# Edits to a minibinder against a Chlamydiaceae anti-sigma factor antagonist

The target was an anti-sigma factor antagonist from Chlamydiaceae.

Target sequence: MSDIQKEEHGSTTIFHLHGKLDGISSPEVQENISQSLAAGSKNIILDCAHLDYMSSAGIRVLLQSYHQVGQHSGKIVLTTVPKTIEQTLYVTGFLSYFKIFNTVDEAIQTLNKDGD

Starting binder sequence: SIFDRVRELFRKIRGASEEEAEALYQEVKDLVKGAEGYTPEFREKVMELAAEADLSVSVMVTLRKVLEQ

This is the structural model for those sequences.
């Protein structure tokens, strides 16, 4: 059972996160992100529209992915971040690590423009 | 290394009662703020180590507050 759905848009991979990003779900999310980067993805979009909860394990995945994408000279961005998730990143001090867009389409347009 | 000592303290905090954790927060503060070359970047690395150690969000909020004193 997977809480993650994957789409590809050129060199950008979109992961749609659902439910919880916690100690149970985080290993699968991290593995999927790592595999996409190894397969040649430059940019990662994490769609948070249906993400209900994020624990410290989820924050760790975001930080690990941030650094891993940076090693590949790519970008990782978040979209449609619920207020509770945004607040969690804010109070822990990690919100500024990530660009946040209102929609997946907006993020794709920005990443494609930067890739030109 | 200082980061190894920080990781050890974080491991102890994760397993600690609230009372035990208070003393451990002070140990982290003393270790980190006593380090030569303390910078905002060094503090952020320490906070990343806290996330890597799976400390709870509330613990990370407390830790950031302690380090900013």
């Amino acid at each position: 059972m997977s809480d993650i759905q994957k789409e590809e848009h050129g060199s950008t991979t979109i992961f749609h996160l659902h439910g919880k990003l916690d100690g149970i779900s985080s290993p699968e999310v991290q593995e999927n992100i790592s595999q996409s980067l190894a397969a040649g993805s430059k940019n990662i979009i994490l769609d948070c529209a249906h993400l209900d909860y994020m624990s410290s394990a989820g924050i760790r995945v975001l930080l690990q992915s941030y650094h891993q994408v940076g090693q590949h000279s790519g970008k990782i961005v978040l979209t449609t971040v619920p207020k509770t998730i945004e607040q969690t990143l804010y109070v822990t001090g990690f919100l500024s690590y990530f660009k946040i867009f209102n929609t997946v389409d907006e993020a794709i347009q920005t990443l494609n423009k930067d890739g030109d | 290394s200082i980061f190894d000592r920080v990781r050890e303290l974080f491991r102890k905090i994760r397993g600690a009662s609230e009372e035990e954790a208070e003393a451990l927060y002070q140990e982290v503060k003393d270790l980190v703020k006593g380090a030569e070359g303390y910078t905002p970047e060094f503090r952020e690395k320490v906070m990343e180590l806290a996330a890597e150690a799976d400390l709870s969000v509330s613990v990370m909020v407390t830790l950031r507050k302690v380090l900013e004193q």

All structures and effects on binding were computed predictions, not measurements.

## Glu48Gln + Ala51Leu + Glu52Ser

In the starting binder, the first reference, Glu48 on helix 3 lay against target Leu63, Phe94 and Tyr97 and hydrogen-bonded to His67 and Tyr97. Binder Ala51 grazed target Ser56, Ile59, Arg60, Leu63 and Phe94, and binder Glu52 just reached target Arg60. Predicted binding was reduced. The mutant could not be placed reliably, perhaps because glutamine altered the hydrogen bonds or leucine was too large.

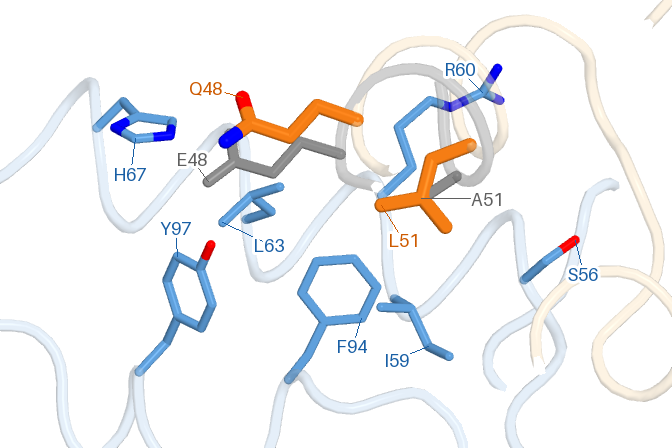
Binder edits Ala51Leu and Glu48Gln, old side chains in gray and new in orange, with target residues including Arg60, Leu63, His67 and Tyr97 in blue. Only one of the repeated predictions is pictured each time, with dashes for its possible hydrogen bonds; some don't hold up in repeat predictions, and the text doesn't count them.

## Asp30Glu + Gly37Ser + Met60Tyr

Binder Met60 on helix 4 rested against target Ser56 and Thr92, while binder Asp30 (helix 2) and Gly37 (a loop) had no lasting target contact. This mutant was expected to be a much weaker binder. No dependable complex emerged; a rigid tyrosine ring may not fit where flexible methionine did.

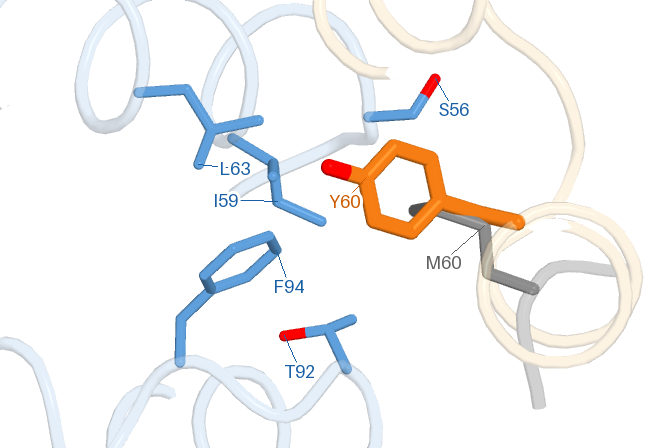
Binder Met60Tyr with target Ser56, Ile59, Leu63, Thr92 and Phe94.

## Glu48Tyr + Ala51Gln + Asp54His

Binder Asp54, in the loop before helix 4, formed a salt bridge with target Arg60. It was replaced along with the binder's hydrogen-bonding Glu48 and small Ala51. Predicted binding was greatly reduced, and the binder's placement became uncertain. Losing both carboxylates while putting a polar amide beside hydrophobic target residues was a plausible cause.

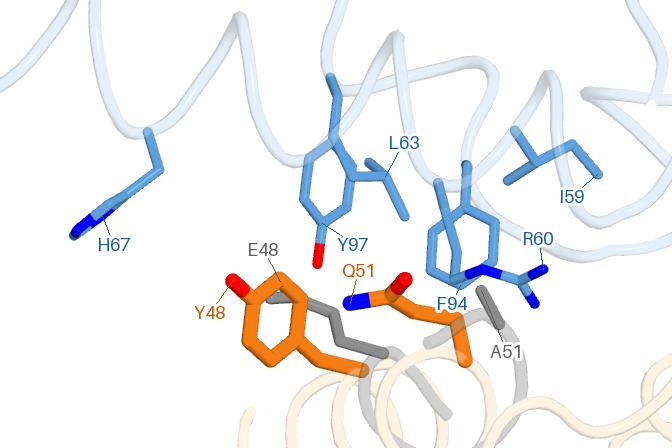
Binder Glu48Tyr and Ala51Gln with target Arg60, Leu63, His67, Phe94 and Tyr97.

## Glu52Gln + Leu55Pro + Val61Leu

The backbone of binder loop residue Leu55 hydrogen-bonded to target Ser56. Binder Val61 on helix 4 touched target Val91, and binder Glu52 skimmed target Arg60. The edits sharply reduced predicted binding, leaving no trustworthy arrangement. Proline restricts the backbone and lacks an amide hydrogen, so it may have disrupted the loop.

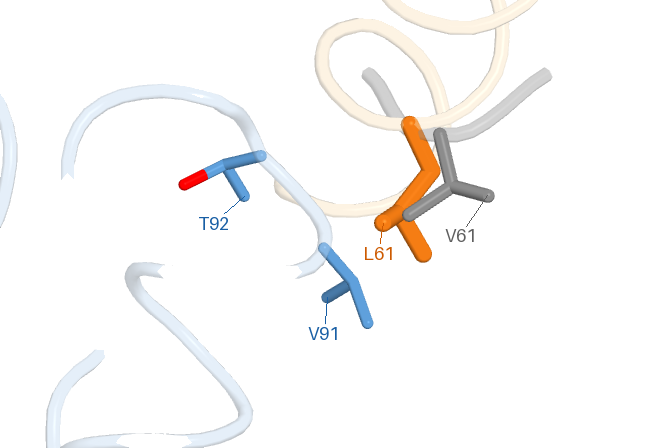
Binder Val61Leu with target Val91 and Thr92.

## Val57Leu

Binder Val57 on helix 4 sat against target Thr88 and Thr92. With leucine there, predicted binding was essentially unchanged, and the reference was kept. Leu57 retained steady contact only with target Thr88, suggesting that its extra carbon added no useful packing.

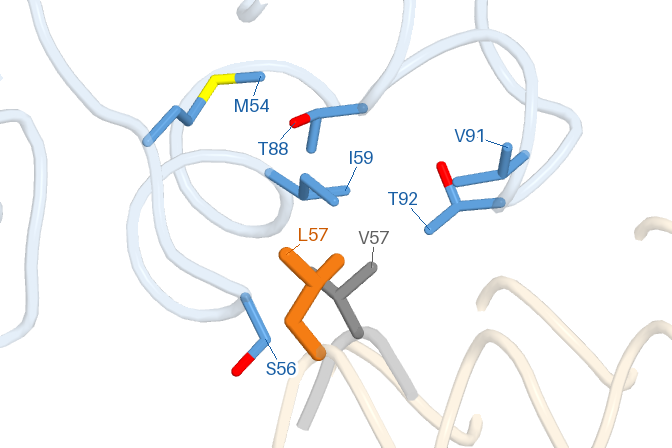
Binder Val57Leu with target Ser56, Ile59, Thr88 and Thr92.

## Glu44Asp + Leu55Tyr + Arg64Val

Binder Arg64 on helix 4 lay over target Thr92 and Gly93 and hydrogen-bonded to the Thr92 backbone. Binder Glu44 on helix 3 brushed target Gly93 and Tyr97, and binder Leu55 bonded to target Ser56. The mutant was expected to be a weaker binder. Its position was unresolved, but short, nonpolar valine could not reproduce arginine's hydrogen bond, which may have contributed.

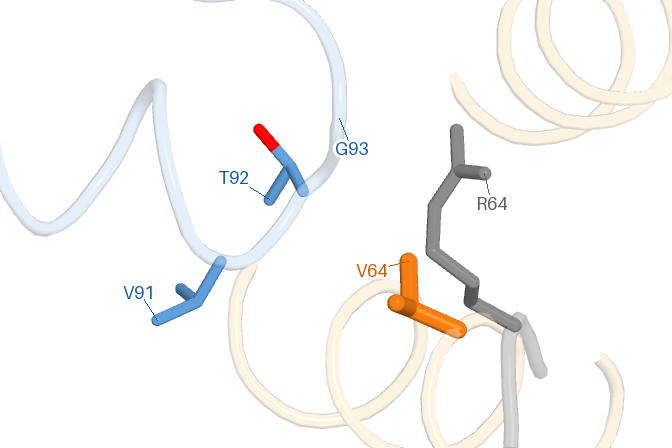
Binder Arg64Val with target Val91, Thr92 and Gly93.

## Glu48Met + Asp54Tyr + Val61Ile

These edits replaced the binder residues that bonded to target His67 and Tyr97, paired with target Arg60 and touched target Val91, respectively. Predicted binding was strongly reduced, and no reliable binding mode was found. Removing two acidic groups seemed a likelier cause than the conservative Val61Ile, although the edits were not separated.

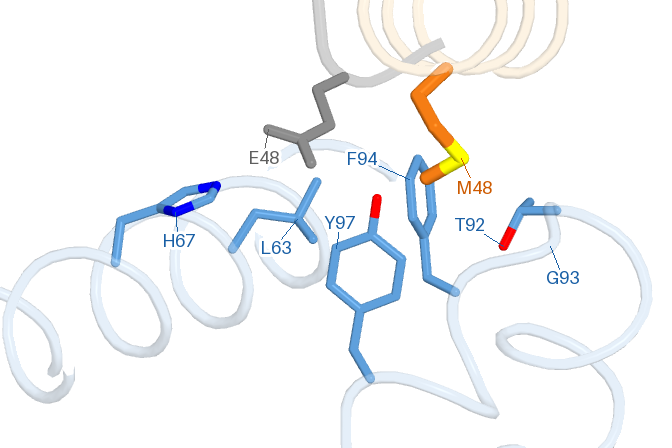
Binder Glu48Met, with the mutant overlaid on the reference's pose, beside target Leu63, His67, Phe94 and Tyr97.

## Glu48Asp + Leu55Phe + Arg64Glu

Binder Glu48, the partner of target His67 and Tyr97, was shortened. Binder Leu55, by target Ser56, became aromatic, and binder Arg64, over target Thr92 and Gly93, had its charge reversed. Predicted binding was reduced.

The binder docked differently. Its Asp48 formed a salt bridge with target Arg60, and its Phe55 only grazed target Ser56. Its Glu64 met target Leu63, His67 and Tyr97, hydrogen-bonding to His67. These new pairings apparently did not make up for the original ones.

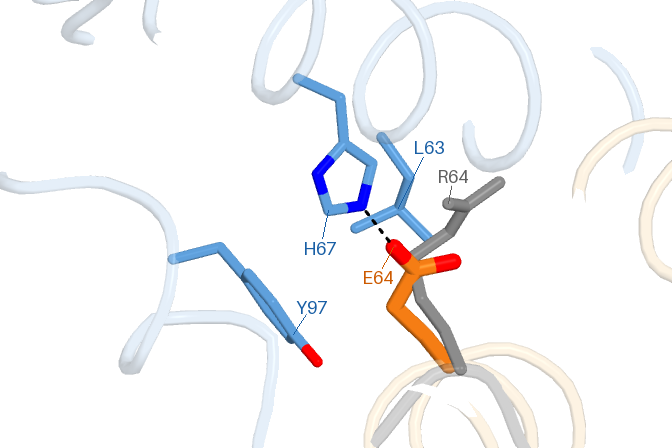
Binder Arg64Glu, with the reference overlaid on the mutant's pose, beside target Leu63, His67 and Tyr97.

## Ala51Val

Binder Ala51 on helix 3 made only glancing contact with target Ser56, Ile59, Arg60, Leu63 and Phe94. Valine improved predicted binding, and this mutant became the reference.

Val51 settled against target Ile59, Arg60, Leu63 and Phe94. Its two added methyl groups probably filled a small, largely hydrophobic hollow that the earlier leucine and glutamine may have overfilled. Elsewhere, binder Met47 loosened from target Phe94, and binder Arg64 traded its hydrogen bond to the target backbone at Thr92 for one at Tyr90.

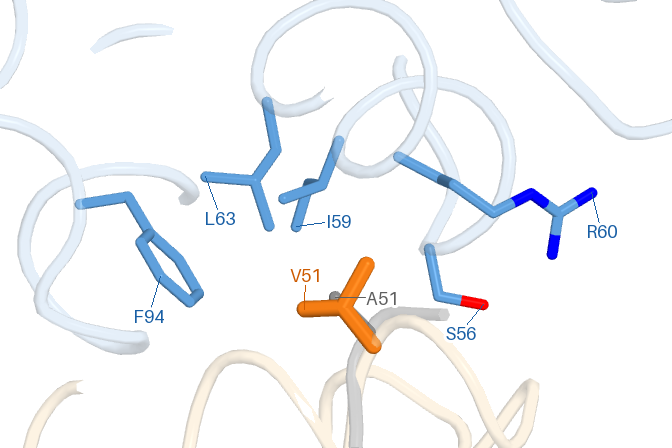
Binder Ala51Val with target Ser56, Ile59, Arg60, Leu63 and Phe94.

## Asp54Leu + Leu55Met + Met60Ile

In the new reference, binder Asp54 still paired with target Arg60, binder Leu55 bonded to target Ser56, and binder Met60 touched target Ser56 and Thr92. A far weaker binder was expected from these edits. The complex was poorly defined, plausibly in part because leucine could not form the salt bridge.

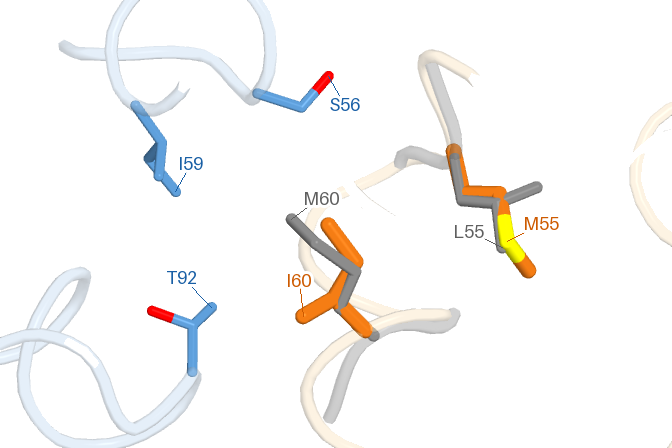
Binder Met60Ile and Leu55Met, with the mutant overlaid on the reference's pose, beside target Ser56, Ile59 and Thr92.

## Ala21Leu + Leu49Ala + Val57Ile

Binder Val57 now touched target Ser56 and Thr88, whereas binder Ala21 (helix 2) and Leu49 (helix 3) made no consistent contact. Predicted binding stayed about the same, and the edits were not carried forward.

Binder Ile57 lay against target Ser55, Ser56 and Ile59, and binder Glu52 gained contact with target Arg60 and a hydrogen bond to target Gln64. These contacts did not explain the lack of improvement; Leu49Ala may have imposed an offsetting cost within the binder.

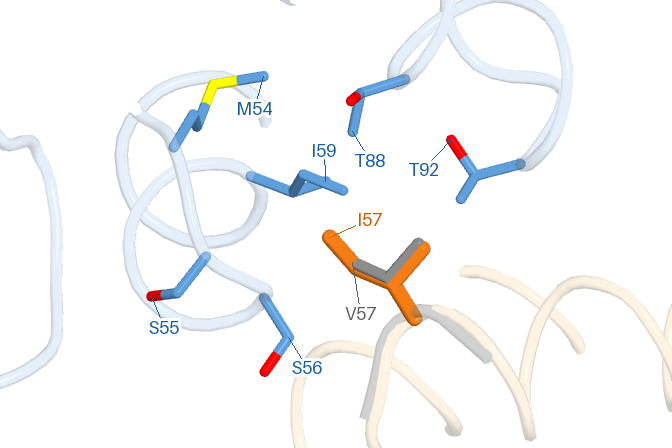
Binder Val57Ile with target Ser55, Ser56, Ile59 and Thr88.

## Glu44Trp + Glu48Leu + Val57Trp

Binder Glu44 lightly touched target Tyr97, binder Glu48 bonded to target His67 and Tyr97, and binder Val57 met target Ser56 and Thr88. Predicted binding was greatly reduced, with no convincing placement. Leucine could not supply glutamate's hydrogen bonds, and the bulky tryptophans may have crowded the interface.

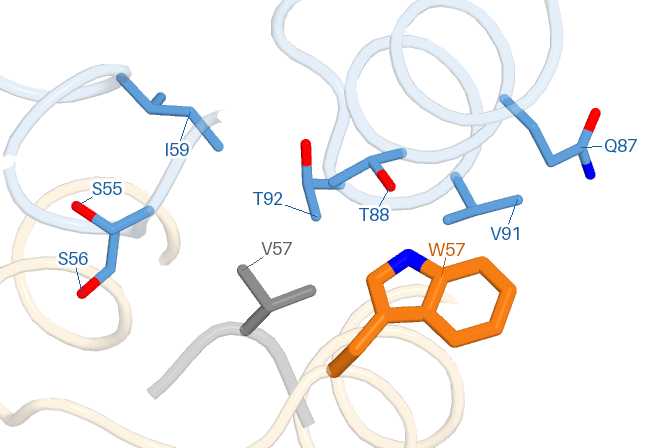
Binder Val57Trp with target Ser56, Ile59, Thr88, Val91 and Thr92.

## Glu44Arg + Glu48Gln + Val51Ile

Binder Val51, nestled among target Ile59, Arg60, Leu63 and Phe94, was enlarged, and binder Glu44 and Glu48, both near target Tyr97, lost their negative charges. The mutant was expected to be a much weaker binder. It had no well-defined position on the target. Isoleucine may have exceeded the available space, or the charge shift may have been unfavorable near target His67 and Arg60.

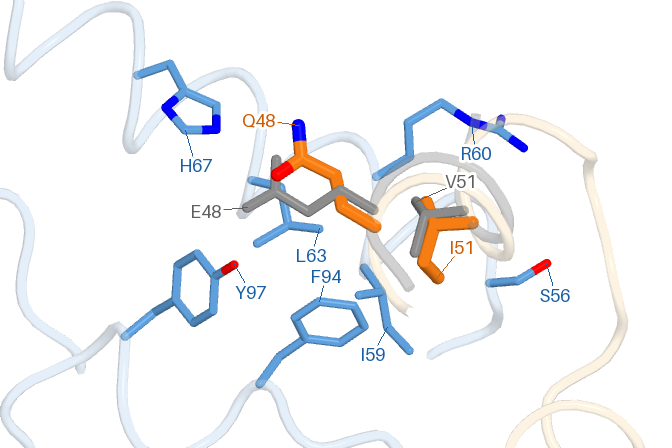
Binder Val51Ile and Glu48Gln with target Ile59, Arg60, Leu63, His67, Phe94 and Tyr97.

## Met47Trp + Glu48Ile + Asp54Glu

Binder Met47 on helix 3 skimmed target Thr92 and Phe94, while binder Glu48 and Asp54 held their polar links to target His67, Tyr97 and Arg60. Predicted binding was severely reduced, and the docking was uncertain. Keeping a negative charge at binder position 54 was not enough, possibly because the other edits added bulk and removed hydrogen bonds.

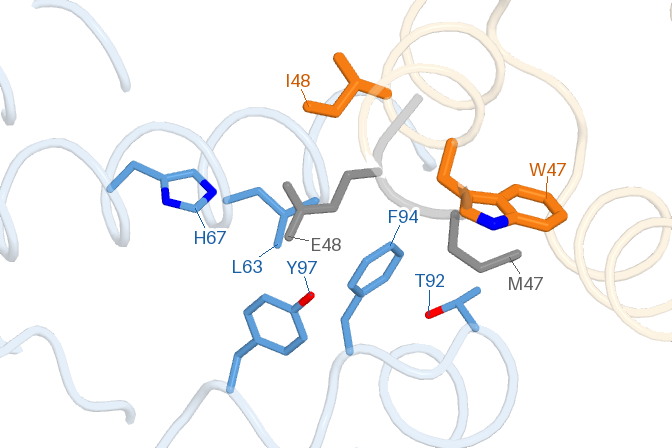
Binder Glu48Ile and Met47Trp with target Leu63, His67, Thr92, Phe94 and Tyr97.

## Glu48Pro + Asp54Ser + Arg64Val

Binder Arg64 hydrogen-bonded to the backbone of target Tyr90 and Val91 and touched Gly93. It was replaced together with the binder's acidic partners for target His67, Tyr97 and Arg60. A large reduction in predicted binding followed. No credible complex formed, probably because several polar links vanished at once, and proline may also have distorted helix 3.

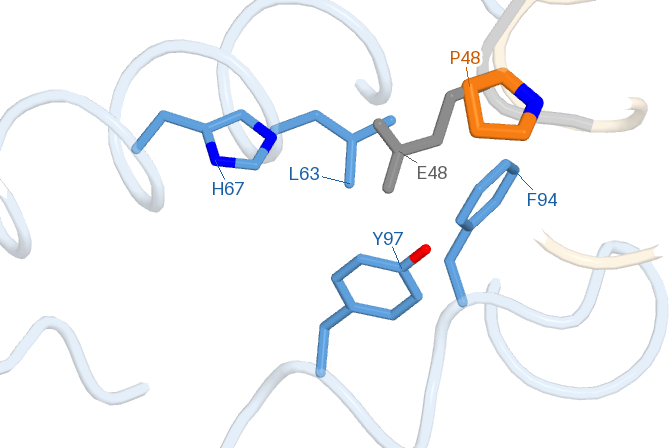
Binder Glu48Pro with target Leu63, His67, Phe94 and Tyr97.

## Lys45Arg + Met60Leu + Thr62Asn

Binder Met60 contacted target Ser56 and Thr92; binder Lys45 (helix 3) and Thr62 (helix 4) had no regular target partner. This mutant was expected to be a stronger binder and became the reference.

Binder Leu60 kept only the contact with target Thr92, the other two new residues gained none, and binder Glu48 eased away from target Phe94. The contacts therefore did not explain the gain. Leucine's lower flexibility may have helped, but no single edit could be credited.

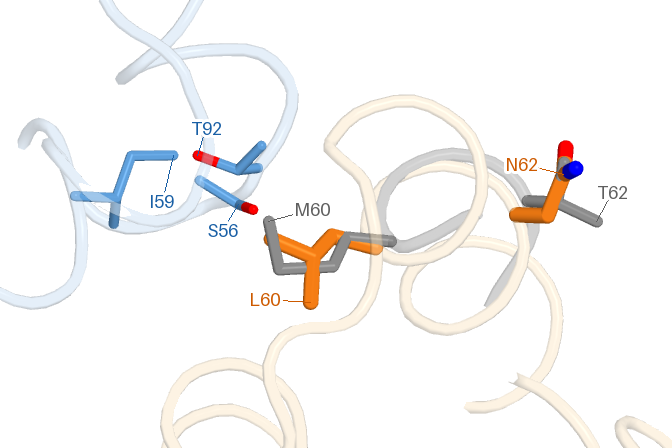
Binder Met60Leu and Thr62Asn with target Ser56, Ile59 and Thr92.

## Val6Ile + Val57Ile + Glu68Leu

Binder Val57 rested on target Ser56 and Thr88, while binder Val6 (helix 1) and Glu68 (helix 4) lacked stable target contacts. Predicted binding was improved, and all three edits entered the reference.

Of the new residues, only Ile57 engaged the target, at Ser55, Ser56, Ile59 and Thr92. This broader packing may have helped. However, Val57Ile had also appeared in a mutant with no net gain, so the accompanying edits or the changed reference probably mattered too.

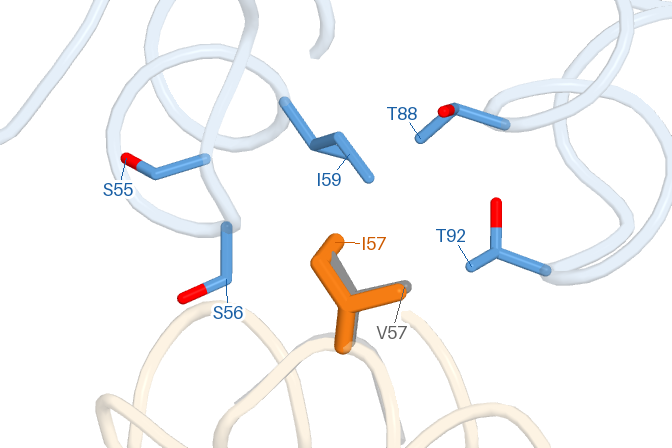
Binder Val57Ile with target Ser55, Ser56, Ile59, Thr88 and Thr92.

## Ala21Leu + Glu22Lys + Glu27Gln

Binder Ala21, Glu22 and Glu27 lay on helix 2 without persistent target contacts. Predicted binding was about unchanged, and the reference stood. The replacements also stayed out of the interface, which probably explained why their size and charge mattered little.

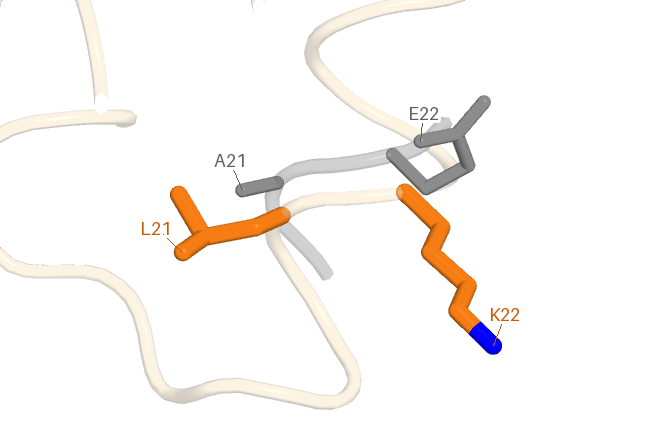
Binder Ala21Leu and Glu22Lys, with no target residue near enough to be drawn.

## Ala51Val + Lys45Arg + Met60Leu + Thr62Asn + Val6Ile + Val57Ile + Glu68Leu

The best design carried these seven edits. It was expected to be a much stronger binder than the starting design, and its interface was predicted with confidence.

Final binder sequence: SIFDRIRELFRKIRGASEEEAEALYQEVKDLVKGAEGYTPEFRERVMELAVEADLSISVLVNLRKVLLQ

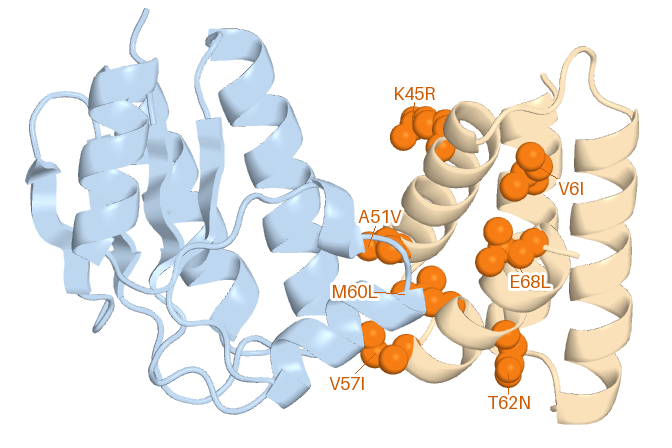
The final complex, with the target in pale blue, the binder in pale orange and side chains that differ from the start as orange spheres.

The predictions favored modestly sized hydrophobic side chains on binder helices 3 and 4. Valine at position 51, against target Ile59, Arg60, Leu63 and Phe94, was the only edit shown to improve predicted binding alone. Binder Ile57, on target Ser55, Ser56, Ile59 and Thr92, and binder Leu60, on target Thr92, were favored in combination with other edits. Binder Met47 and Val61 completed this surface, meeting target Phe94 and Val91, respectively.

The predictions also favored keeping the surrounding polar links: binder Glu48 hydrogen-bonded to target His67 and Tyr97, binder Asp54 paired with target Arg60, and the binder's Leu55 backbone bonded to target Ser56. The long binder Arg64 covered target Thr92 and Gly93, though without a steady hydrogen bond in the final complex. Every mutant that altered any of these four binder residues had reduced predicted binding, but each carried several edits, so their individual importance remained an inference.

With the same caveat, the predictions argued against removing the acids at binder positions 48 and 54, exceeding valine's size at 51, placing large aromatic rings at 57 or 60, and introducing proline at 48 or 55.